Client: This site on a bacterial DUF2442 domain-containing protein mixes strand backbone, greasy side chains and charges. How does an 89-residue minibinder cover the grease without stranding polar groups?

The target is MNFSTIEIETPDIVQVAINEEDLTVELSDGRTITVPIAWFPRLVHATERERANWRLIAGGKGIHWPDLDEDISVQALILGKPSQESPESLKKWLDSHKKKT

The starting binder is MIKEAGKKLYKKLKRYFGVLFFMYWKLNPDNYAVIAMPSENPNILYAFLVNKKGEILYVEEIEKSPSEEEFEKKYKKAVKKLLKALKKR

Consultant: Predictions are our guide, since every structure and binding outcome here is computed, with no measured affinity behind it. Each candidate modifies the best design so far, the template.

Client: Does F22→H, in the binder's first strand, impair binding?

Consultant: No, predicted binding is left intact. Either residue pairs with target T34 through backbone hydrogen bonding, which probably makes the ring secondary. The template keeps F22.

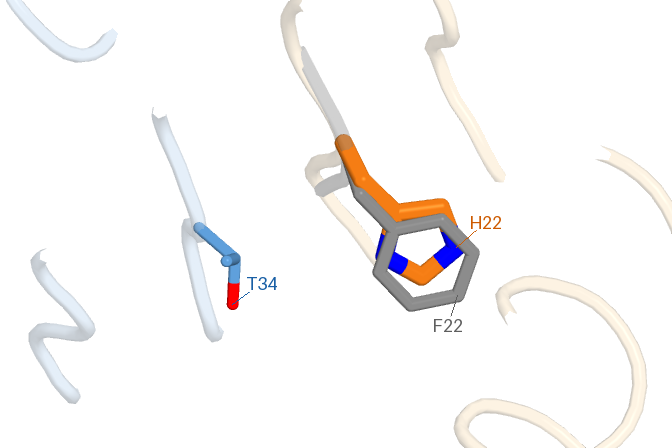
F22→H beside target T34, with the old side chain gray, the new one orange and target residues blue. Only one of the repeated predictions is pictured each time, with dashes for its possible hydrogen bonds; the discussion ignores those that don't recur across predictions.

Client: How do F21→Y and Y24→H, on that strand, change binding?

Consultant: They boost predicted binding, and both enter the template. Tyrosine keeps phenylalanine's contacts with target I33, V35, W39 and G80, adding a hydrogen bond to the target's I78 backbone. H24 preserves the packing and backbone pairing with target T32. The new hydroxyl is a plausible cause, but the substitutions arrive together.

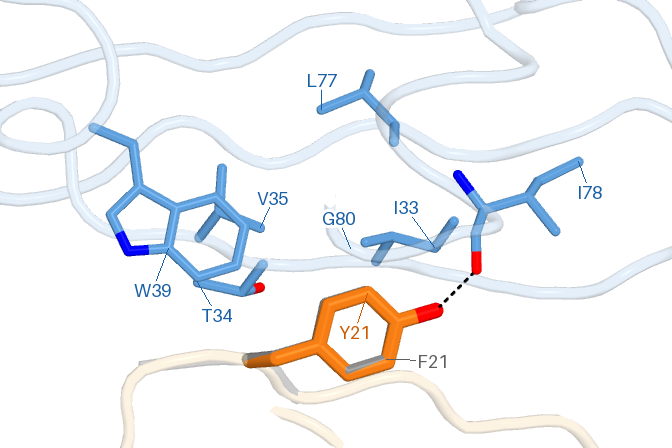
F21→Y among target I33, V35, W39, I78 and G80.

Client: Does the L20→A variant hold on more tightly?

Consultant: Seemingly not; its modelled grip loosens. Both residues touch target W39 from the first strand, but alanine presumably covers less of the ring. L20 stays.

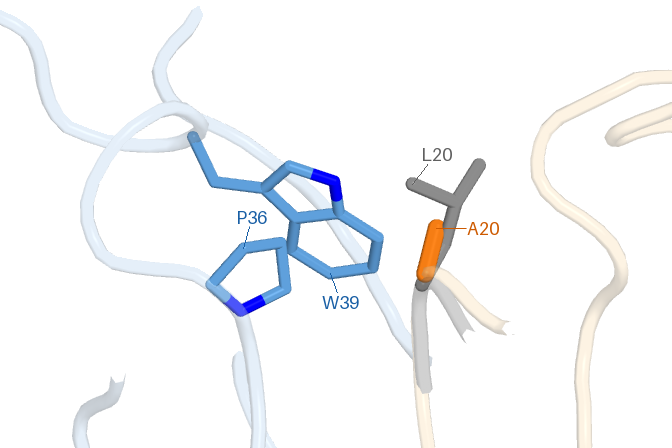
L20→A near target P36 and W39.

Client: If we swap in Y75→R, on the second helix, does the binder hold differently?

Consultant: Yes, it is predicted to hold better, and R75 joins the template. A hydrogen bond to target R31 gives way to one with the target's I78 backbone. Arginine's reach may outweigh the cost of sitting near the positive R31.

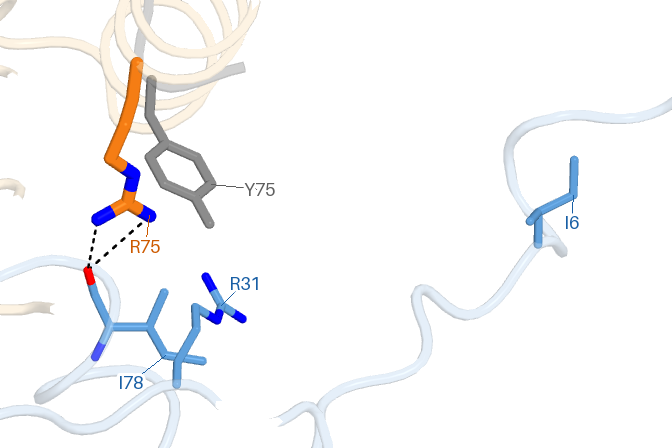
Y75→R with target I6, R31 and I78.

Client: If that helix carried F71→Y, would binding get stronger?

Consultant: No, it should stay about the same. Tyrosine rests against target L79, which phenylalanine only grazes, but binder R75 loses its hydrogen bond. These effects may cancel, and F71 remains.

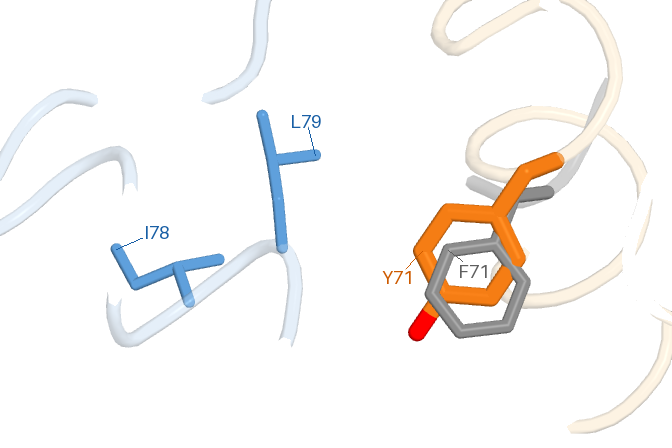
F71→Y beside target I78 and L79.

Client: Would you expect M1→Q to help the binder engage?

Consultant: No, computed engagement seems unaffected, so M1 stays. Its backbone hydrogen bond to target Q15 disappears and glutamine finds no lasting partner, suggesting this terminal loop contributes little.

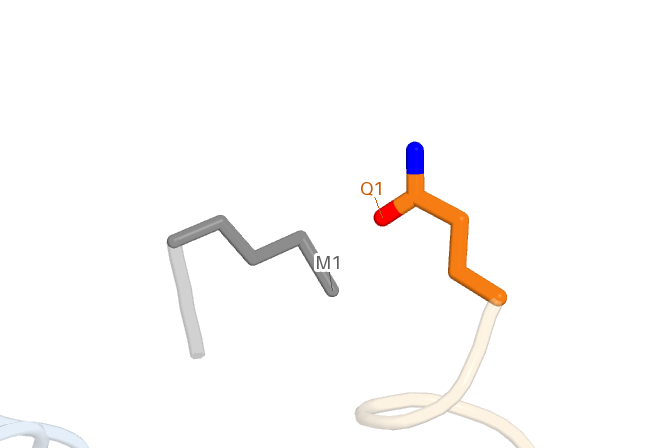
M1→Q, with the old binder laid onto the new pose and no target residue close enough to draw.

Client: Do L20→Y and R75→I together impair binding?

Consultant: Yes, predicted binding is impaired, and neither is kept. Y20 lies against target P36 and W39, where leucine now makes only light contact, but I75 loses arginine's bond to target I78. The salt bridge from binder K14 to target E21 also goes. Neither substitution can be blamed alone.

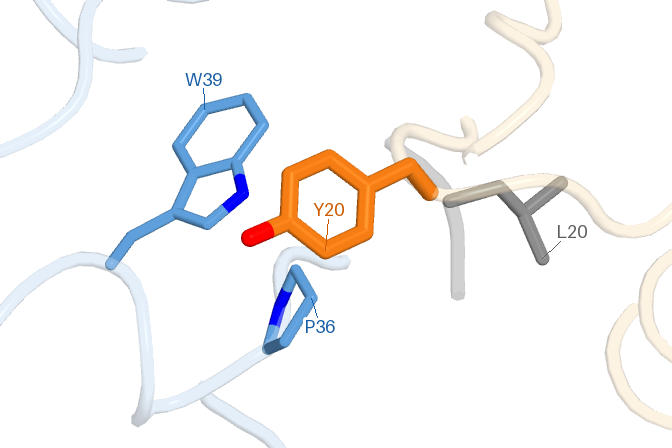
L20→Y near target P36 and W39.

Client: Briefly, what do M23→E and W25→Y in the first strand do?

Consultant: They erode predicted binding severely and are dropped. E23 still meets target R31 and I33, while Y25 keeps target R31 and adds G30. However, binder Y21 loses target V35 and W39. A carboxylate against greasy I33 may be costly, though the smaller ring could also matter.

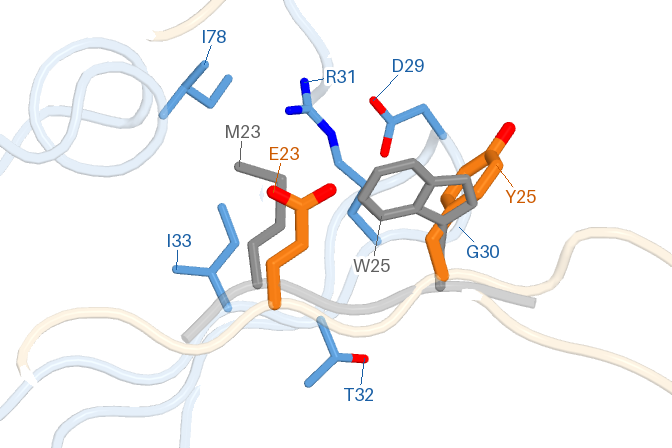
M23→E and W25→Y around target G30, R31 and I33.

Client: Does the candidate with Y21→I and W25→Y hold more tightly?

Consultant: Seemingly not; its computed grip loosens greatly, so the template stands. Y25 touches target R31 as tryptophan does, but I21 gives up target I33 and tyrosine's hydrogen bonds to the target's L77 and I78 backbone. Those losses look important, though W25→Y may share the cost.

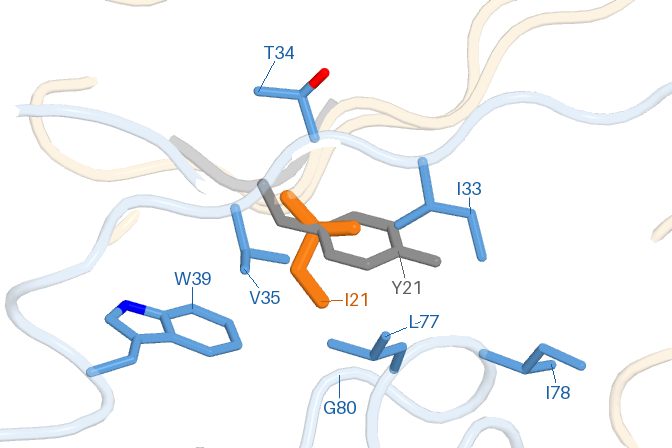
Y21→I among target I33, V35, W39, L77 and I78.

Client: If we swap in H24→T, is the hold any different?

Consultant: Yes, the binder is predicted to lose hold, so H24 stays. Backbone pairing with target T32 survives, but packing against it vanishes, as does binder R75's hydrogen bond. Threonine generally suits strands, yet may be too short to replace a ring here.

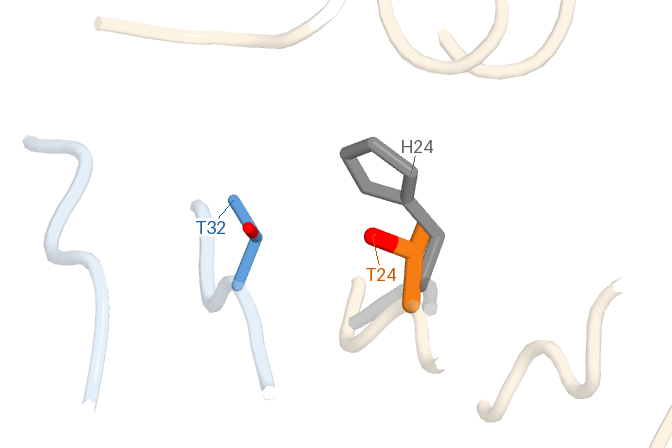
H24→T opposite target T32.

Client: If the binder carried both H24→T and R75→V, would binding strengthen?

Consultant: No, it is expected to weaken sharply, and neither is adopted. Threonine again keeps only backbone pairing with target T32, and valine has no stable target partner. The drop exceeds that for H24→T alone, suggesting arginine matters.

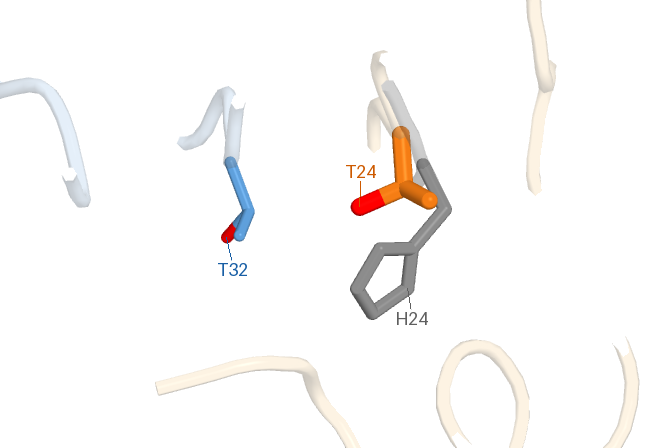
H24→T beside target T32 in the double substitution.

Client: Would you expect I2→R, in the first helix, plus M23→W to help?

Consultant: No, they should hinder engagement badly, so the template is unchanged. There, I2 contacts target A17 and T24, and M23 contacts target R31 and I33. This candidate cannot be placed reliably on the target, leaving no new contacts to explain the result.

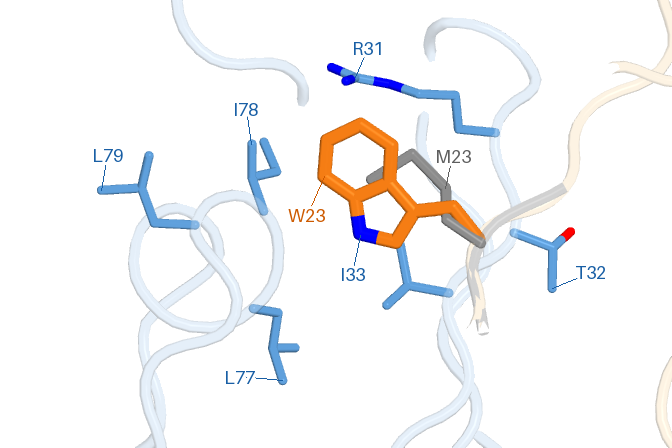
M23→W near target R31 and I33 in the double substitution.

Client: Does H24→T with N31→S impair binding?

Consultant: Yes, modelled binding is impaired, and both are dropped. Packing against target T32 is lost again, while binder position 31, in the second strand, has no lasting target contact either way. The result resembles H24→T alone, so serine probably matters little.

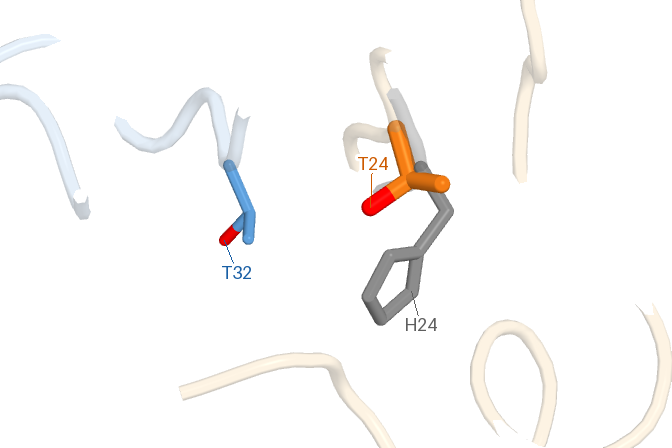
H24→T facing target T32.

Client: How does E68→N, in the second helix, change binding?

Consultant: It leaves predicted binding as is. The salt bridge to target K81 becomes a hydrogen bond, and contact with target L79 persists. A neutral polar partner apparently suffices, though the template retains E68.

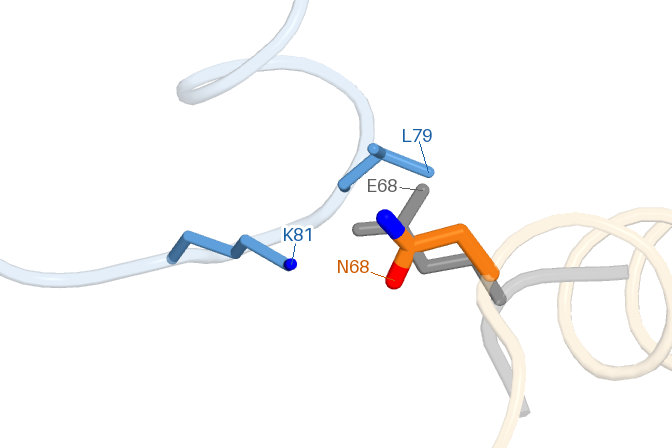
E68→N beside target L79 and K81.

Client: Does the Y21→L variant grip more tightly?

Consultant: Seemingly not; its predicted grip slackens, and Y21 stays. Leucine only brushes the patch around target I33, V35 and W39, and has no hydroxyl for the target's L77 and I78 backbone. Hydrophobicity alone appears insufficient.

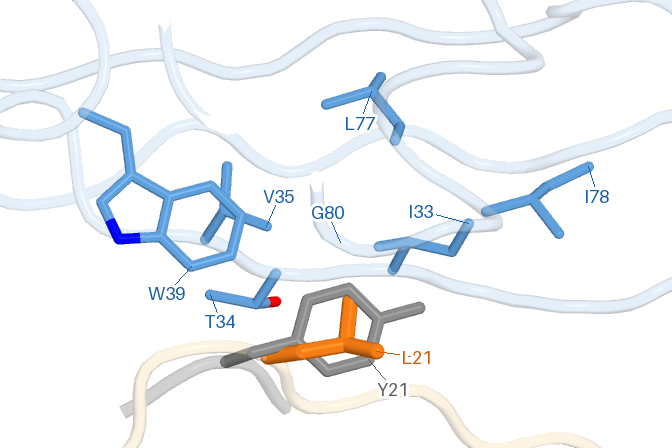
Y21→L among target I33, V35, W39, L77 and I78.

Client: If we swap in M23→W by itself, does the hold change?

Consultant: Yes, the computed hold is far weaker, so M23 remains. Methionine fits against target R31 and I33, whereas tryptophan yields no trustworthy bound arrangement. This substitution is damaging even without I2→R, perhaps because a bulky, rigid ring cannot fit there.

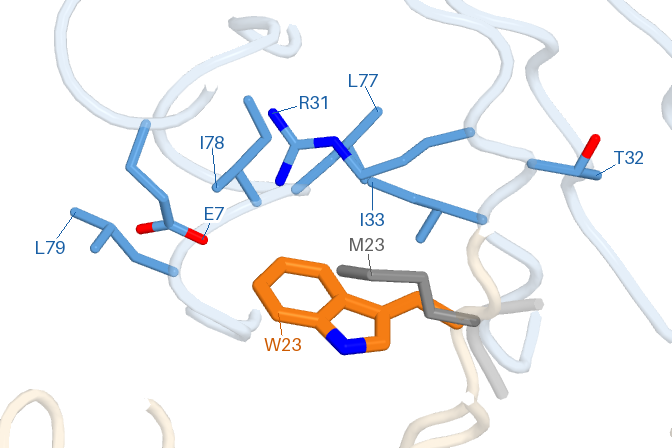
M23→W alone, near target R31, I33 and I78.

Client: If the binder carried I2→V, would it bind more strongly?

Consultant: No, predicted binding stays about the same, and I2 is retained. Valine trades packing against target A17 and T24 for a glancing touch on target T32, suggesting those contacts are peripheral.

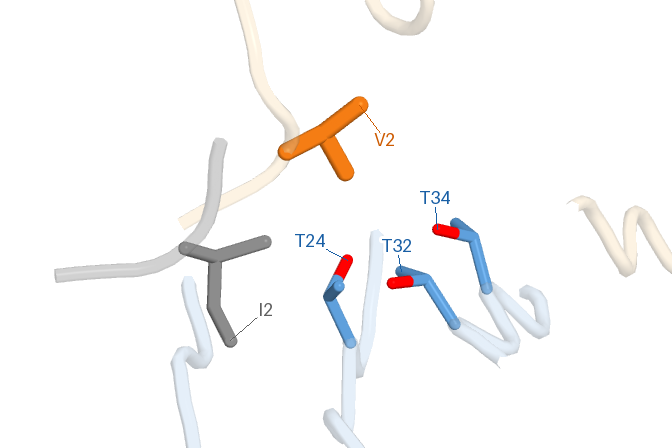
I2→V near target T24, T32 and T34, with the old binder laid onto the new pose.

Client: Would you expect E72→L, in the second helix, to aid engagement?

Consultant: Yes, it is predicted to help, and L72 enters the template. Glutamate hardly reaches target L79, whereas leucine settles against it. A nonpolar neighbor probably suits that greasy side chain better than a charge does.

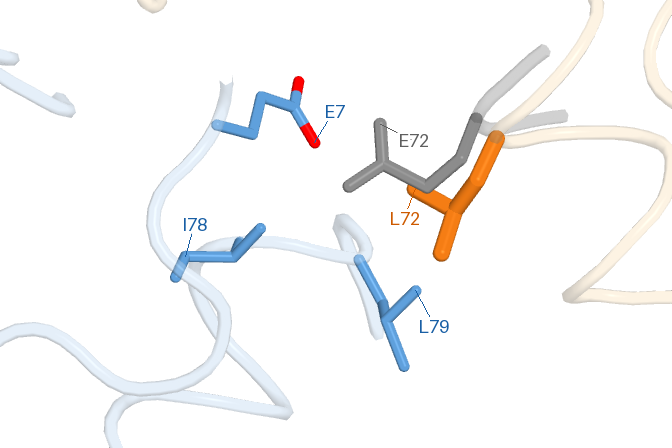
E72→L with target E7, I78 and L79.

Client: Which design comes out best overall?

Consultant: The one carrying F21→Y, Y24→H, Y75→R and E72→L. It is predicted to bind far better than the start, with a confidently modelled interface.

Its sequence is MIKEAGKKLYKKLKRYFGVLYFMHWKLNPDNYAVIAMPSENPNILYAFLVNKKGEILYVEEIEKSPSEEEFLKKRKKAVKKLLKALKKR

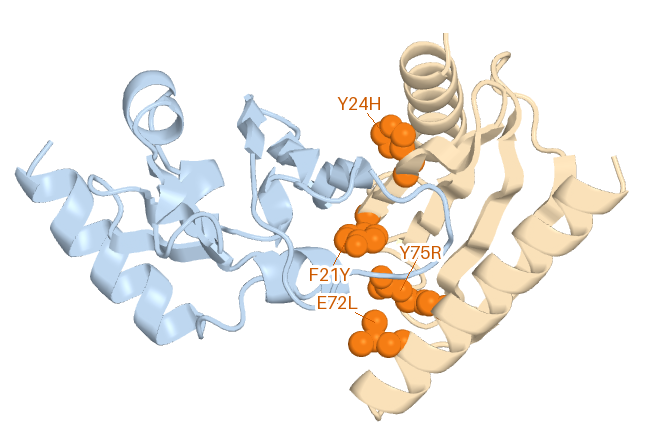
The final complex, with the target pale blue, the binder pale orange and the substituted side chains as orange spheres.

Client: So what does this target want from a binder?

Consultant: The predictions favor a strand whose positions 22 and 24 pair with the backbone of target T34 and T32. Along it, they favor leucine over alanine at 20, tyrosine at 21 to cover the hydrophobic patch and bond to backbone, flexible methionine at 23, and a ring at 24. From the second helix, they favor leucine at 72 against target L79 and arginine at 75 reaching target I78. Binder positions 1, 2, 22, 68 and 71 tolerate the single substitutions tried. The predictions disfavor aliphatic replacements at 21, tryptophan at 23 and threonine at 24, and, less certainly, negative charge at 23 or short nonpolar side chains at 75.